# Stepwise mutation of a minibinder against the Getseptimavirus capsid decoration protein

Target, Getseptimavirus capsid decoration protein: MAIATTVYEDAHLIDLADYLASKGNRIALFYGDTRVGTVYADTTWGTSAAVTEGGVRLGRKPGSTVTINVGASVVPNGTVIDRYGVYNGTTLLRKVGLNIAAVVNDGSIAFSVDVTPVIKVGPKA

Starting binder: DNEVRFRVRNIEYLVKKKKNGTFRVYVWVDGKAELYFAKNEKSLIRLGKRLGFYRQAKKFIKSLQ

Predicted complex (target, then binder):
Amino acid sequence: MAIATTVYEDAHLIDLADYLASKGNRIALFYGDTRVGTVYADTTWGTSAAVTEGGVRLGRKPGSTVTINVGASVVPNGTVIDRYGVYNGTTLLRKVGLNIAAVVNDGSIAFSVDVTPVIKVGPKA
Amino acid sequence: DNEVRFRVRNIEYLVKKKKNGTFRVYVWVDGKAELYFAKNEKSLIRLGKRLGFYRQAKKFIKSLQ
């Protein structure tokens, strides 16, 4: 029986994750498609590996947890910060959903958001 | 520095008081997590009324005195 879907070998998946990491490590916050001010923190990418998630073999490369400080009044009340973005300088590379969305119920105070970014790359499941 | 964890119905809460006197409230519902902020005790009470932990907010504030 022939293989109907593309299967990437583990070494190839690891190379892909490493390549994506090499392109940028700056982490910013988003609500939908809007960036939160100009704040950011730079992650340090860790060790890449091939893993199985949902029946699909993927390259995975975690980054160090970063804390992003958001000043008072940078976003309006009721803002739901639900994504982080990865940048190369000023170039946005991707947006990724946050595991814990930050609900800015009182935008008059400064706060911080912790982000542990992760790269996941591979064929579509 | 000070924190309290409790559950109301099927919602788990973790309330932390920060050194600057502000509060963080983590809320878990069906495996999803959200983080809320309150700038002082009055705001924490108001948040508790809205999110369903009013009595627990009052108890936590009392415990800080």

All structures and binding changes described here are computational predictions, not measurements.

## Step 1: E34R, F37W and R50K

The predicted outcome of E34R, F37W and R50K is a loss of target engagement. On binder strand 4, E34 originally rests against target V103, while F37 contacts target A102 and F111 and hydrogen-bonds through its backbone to N105. Binder R50 only grazes N105. The variant cannot be placed reliably, and no single mutation can be blamed. The starting binder remains the working design.

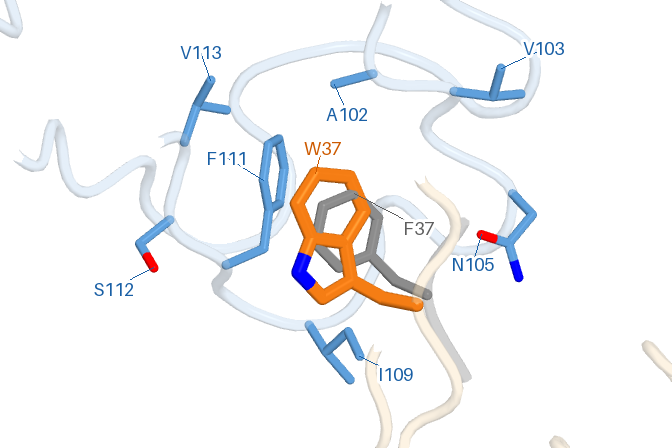
F37W near target A102, N105 and F111, with the old side chain gray, the new one orange and target residues blue. Dashes in these pictures mark polar contacts in a single prediction; the text follows the consensus of the predictions, so the two can differ.

## Step 2: L35K, A38P and L47S

The computed effect of L35K, A38P and L47S is strongly unfavorable for binding. Binder L35 forms backbone hydrogen bonds with target A101 and V103, whereas A38 and L47 only brush target I109 and N105, respectively. No dependable binding mode remains. Proline may distort strand 4, or replacing leucines with polar residues may loosen packing. All three are discarded.

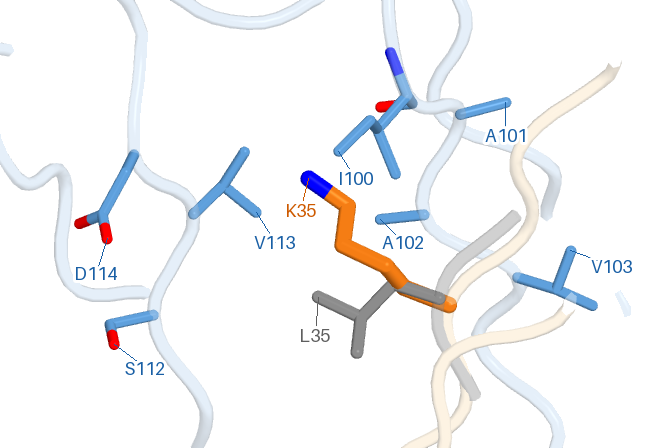
L35K, overlaid on the earlier design's pose, near target A101, A102 and V103.

## Step 3: L35F

With L35F, the binder is predicted to grip the target less well. Its placement becomes uncertain, so the backbone bonds to target A101 and V103 cannot be followed. A rigid aromatic ring may fit poorly where the two strands pair, and leucine stays.

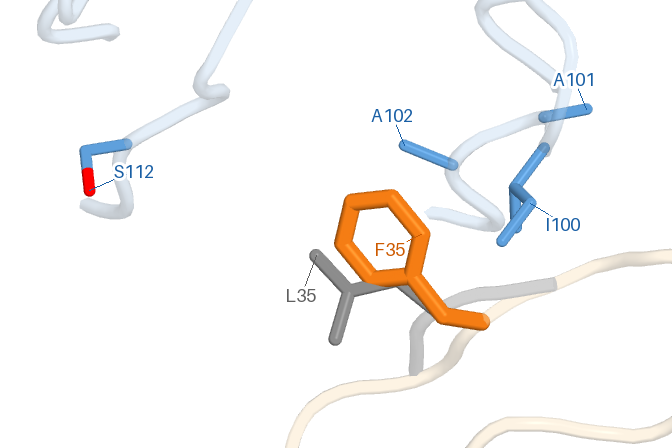
L35F beside target I100, A101, A102 and S112.

## Step 4: A33G, L35Y and A38K

For A33G, L35Y and A38K, the predicted outcome is a large loss of affinity. Binder A33 contacts target I100 and, like L35, bonds to the backbone of A101; binder A38 lies at the edge of the interface. The variant has no clear position on the target and is dropped. Tyrosine may share phenylalanine's difficulty at position 35, but this step does not separate the mutations.

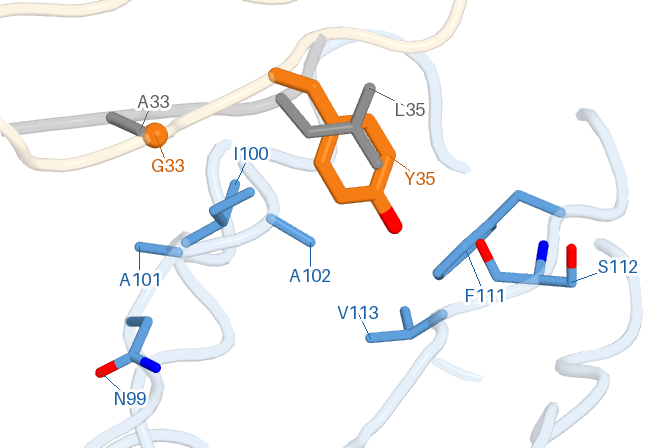
L35Y and A33G, overlaid on the earlier design's pose, near target I100, A101 and A102.

## Step 5: A33E

The modelled result of A33E is a large loss of engagement. Alanine sets a methyl group against target I100, whereas glutamate yields no trustworthy complex. A longer, charged side chain probably suits neither this hydrophobic neighbor nor the close approach to the target backbone. The working design is unchanged.

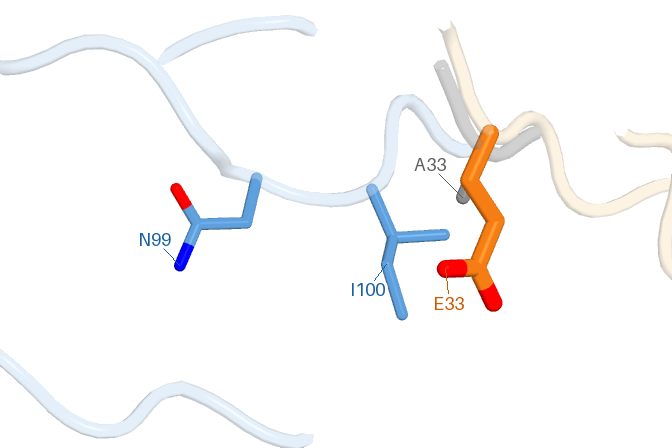
A33E beside target N99 and I100.

## Step 6: Y36T

The expected effect of Y36T is highly unfavorable for binding. Binder Y36 lies against target V103 and N105, and with threonine the binder's placement is unresolved. Threonine generally favors strands, but it is probably too short to cover the surface that the ring reaches. Tyrosine is retained.

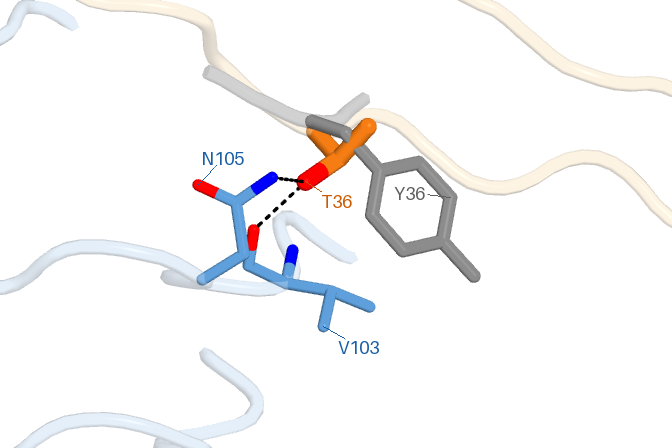
Y36T beside target V103 and N105.

## Step 7: R24K

With R24K, the binder is predicted to hold the target more tightly. On binder strand 3, lysine preserves arginine's hydrogen bonds to the backbone and side chain of target S112 and adds a salt bridge to D114. Both residues are positive, so the gain likely reflects where the charge sits. R24K enters the working design.

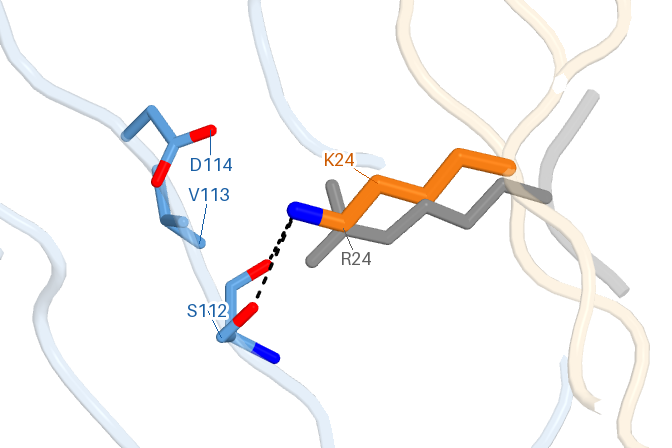
R24K beside target S112, V113 and D114.

## Step 8: A33G

For A33G, the computed outcome is a gain of affinity. Glycine gives up the contact with target I100 but keeps the backbone bond to A101, and binder W28 now settles against I100. Removing the methyl group may make room for the larger hydrophobic ring. The result suggests that A33G alone does not account for the loss in step 4. It is carried forward.

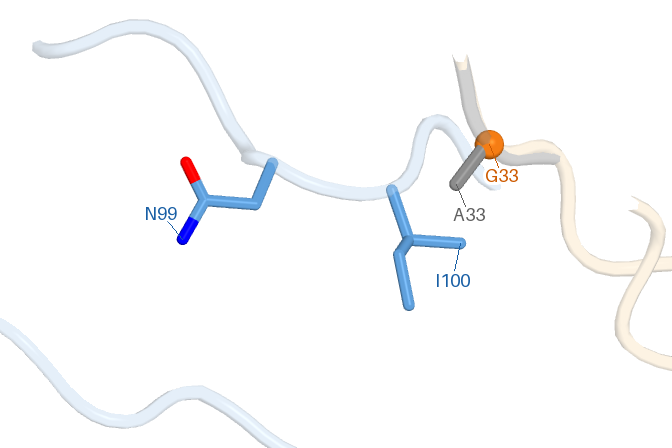
A33G beside target N99 and I100.

## Step 9: Q65N

The predicted outcome of Q65N is essentially unchanged engagement. Neither amide side chain makes a lasting target contact from the binder's C-terminus, and the working design keeps Q65.

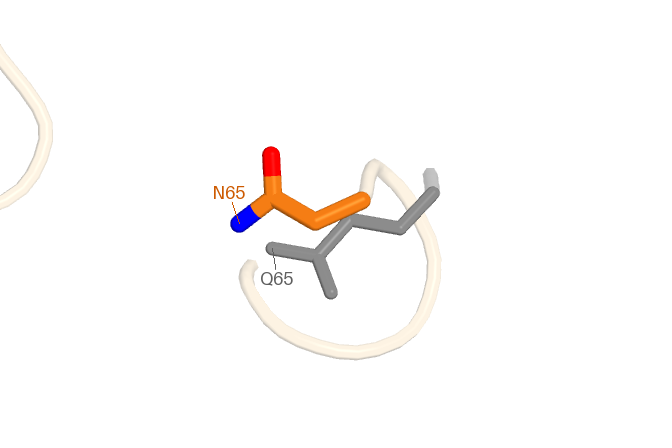
Q65N, with no target residue close enough to be drawn.

## Step 10: L35F

The modelled effect of L35F, now alongside K24 and G33, is strongly unfavorable for binding. Leucine here contacts target A102 as well as pairing with A101 and V103. Phenylalanine again leaves the complex poorly defined, consistent with a site that accommodates leucine better than a ring. The mutation is dropped.

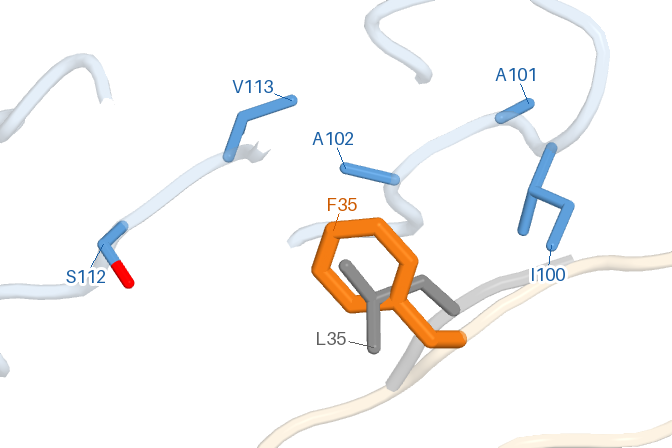
L35F near target I100, A101, A102 and V113.

## Step 11: Y36V

With Y36V, the binder is expected to grip the target far less well. Valine scarcely reaches target V103 and N105, which tyrosine covers, and binder G33 loses its backbone bond to target A101. The large side chain may therefore help hold the neighboring stretch of strand in place. Y36 stays.

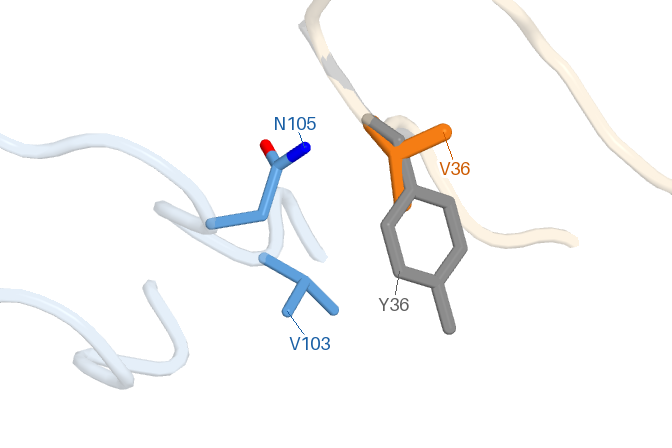
Y36V beside target V103 and N105.

## Step 12: I61V

For I61V, the prediction is no appreciable change in affinity. The position lies in binder helix 2, where neither isoleucine nor the smaller valine consistently meets the target. The mutation is not adopted.

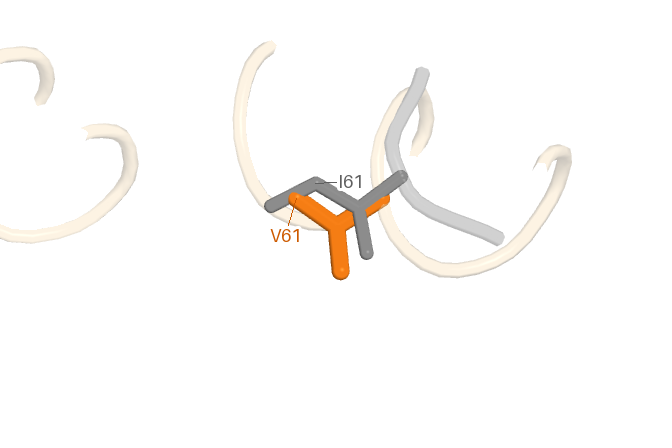
I61V, with no target residue near enough to show.

## Step 13: Y26W, L35A and Y36R

The computed result of Y26W, L35A and Y36R is a large loss of engagement. In the working design, Y26 contacts target I100, L35 contacts A102, and Y36 covers V103 and N105. Altering all three leaves no reliable arrangement. Weaker hydrophobic packing is a plausible cause, though each mutation's share is unknown, and none is kept.

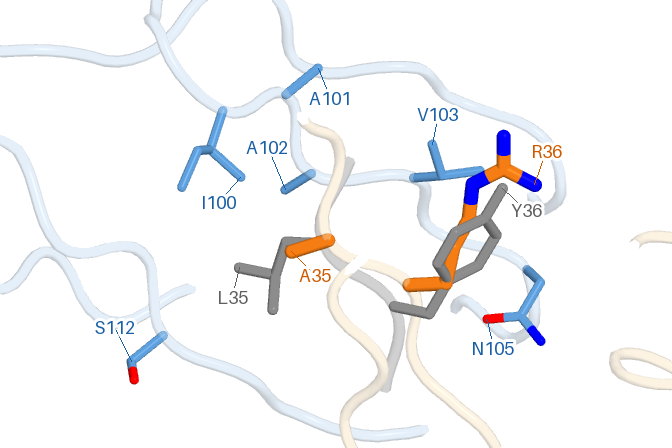
L35A and Y36R near target A102, V103 and N105.

## Step 14: F37L

The predicted effect of F37L is unfavorable for binding. Phenylalanine sits against target A102, V103 and F111. Leucine keeps the F111 contact and its backbone bond to N105, but trades A102 and V103 for I109. The ring appears better able to span this hydrophobic patch, and F37 is retained.

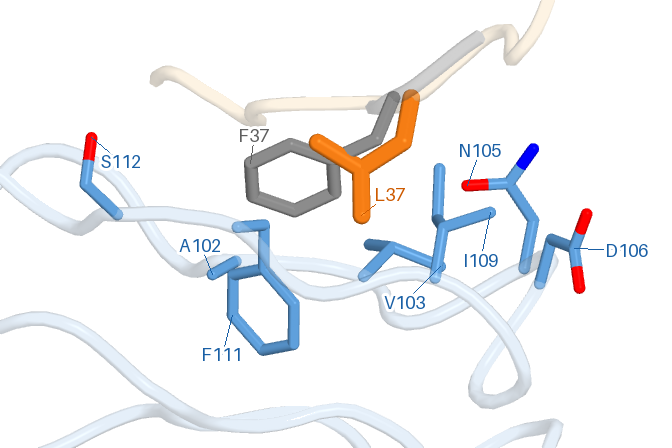
F37L among target A102, V103, I109 and F111.

## Step 15: N10D, E34L and R50E

With N10D, E34L and R50E, the binder is modelled to grip the target better. Leucine at position 34 contacts target V103 as glutamate does, but offers that valine a nonpolar partner. Binder loop position 10 has no stable target contact before or after, and R50E removes a marginal one with target N105. E34L is a plausible contributor, but its effect is not isolated. All three join the working design.

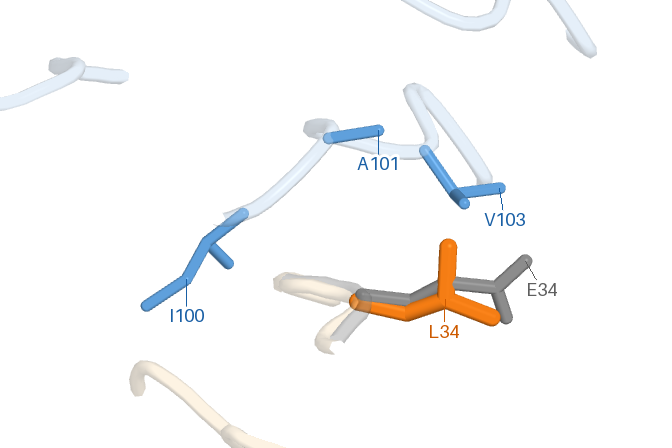
E34L beside target I100, A101 and V103.

## Step 16: I61V

For I61V in the updated working design, predicted affinity is about the same. As in step 12, neither residue steadily engages the target, and isoleucine remains.

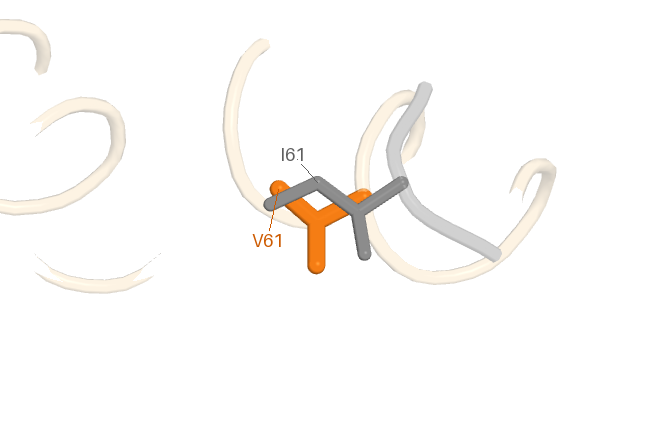
I61V, with no target residue within drawing range.

## Step 17: K24R

The expected outcome of K24R is a loss of engagement. Arginine keeps the hydrogen bonds to target S112 but forfeits the salt bridge to D114, and binder F37 loses contact with target V103. This reversal supports the interpretation of step 7, and K24 stays.

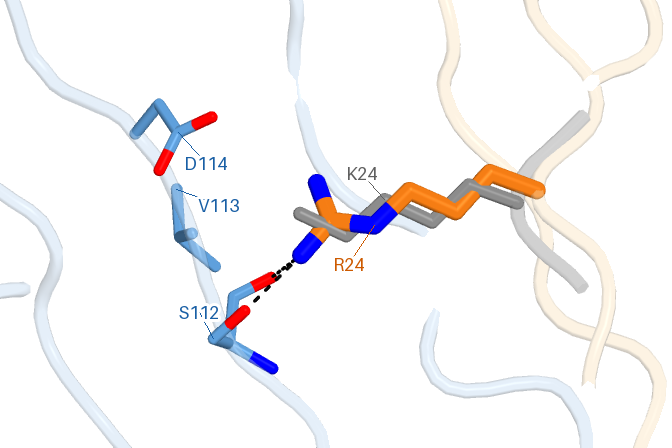
K24R beside target S112, V113 and D114.

## Step 18: F37I

The computed effect of F37I is strongly unfavorable for binding. Like leucine, isoleucine contacts target I109 and F111 and bonds to N105, but loses A102 and V103. A new backbone bond between binder G33 and target N99 does not compensate. The contacts do not explain why this loss exceeds that of F37L. The mutation is discarded.

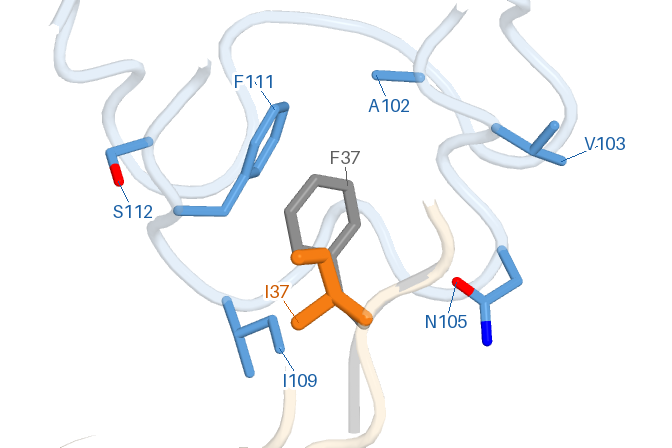
F37I among target A102, V103, I109 and F111.

## Final design

The best design carries N10D, R24K, A33G, E34L and R50E. It is predicted to bind far better than the starting binder, and its interface is modelled with confidence.

Final binder: DNEVRFRVRDIEYLVKKKKNGTFKVYVWVDGKGLLYFAKNEKSLIRLGKELGFYRQAKKFIKSLQ

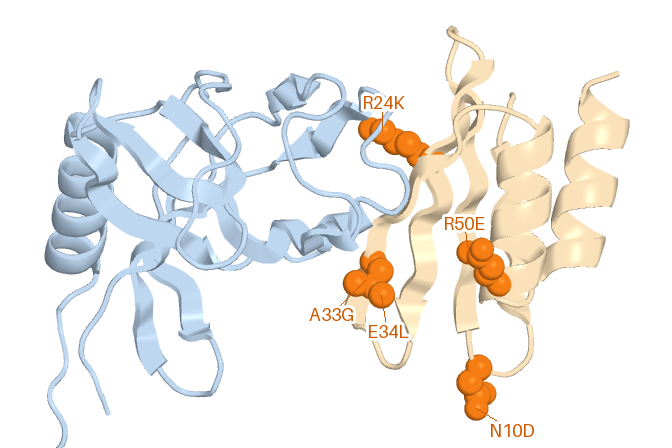
The whole final complex, with the target pale blue, the binder pale orange and side chains that differ from the start as orange spheres.

## What the target wants from a binder

The predictions favor a binder strand that pairs with the backbone of target A101 and V103 through positions 33 and 35. Glycine is preferred at 33, apparently letting binder W28 join Y26 against target I100, and leucine is preferred at 35. Aromatic side chains do best at the next positions: tyrosine at 36 over target V103 and N105, and phenylalanine at 37 across A102, V103 and F111.

Around this strand, the predictions favor lysine over arginine at binder position 24, where it reaches both S112 and D114 of the target. Leucine at 34 is supported only together with N10D and R50E, and binder K39 contacts target I109 but is untested.

The predictions disfavor glutamate at 33, phenylalanine at 35, short branched residues at 36, and leucine or isoleucine at 37. Conservative changes at 61 and 65, away from the interface, bring no predicted benefit.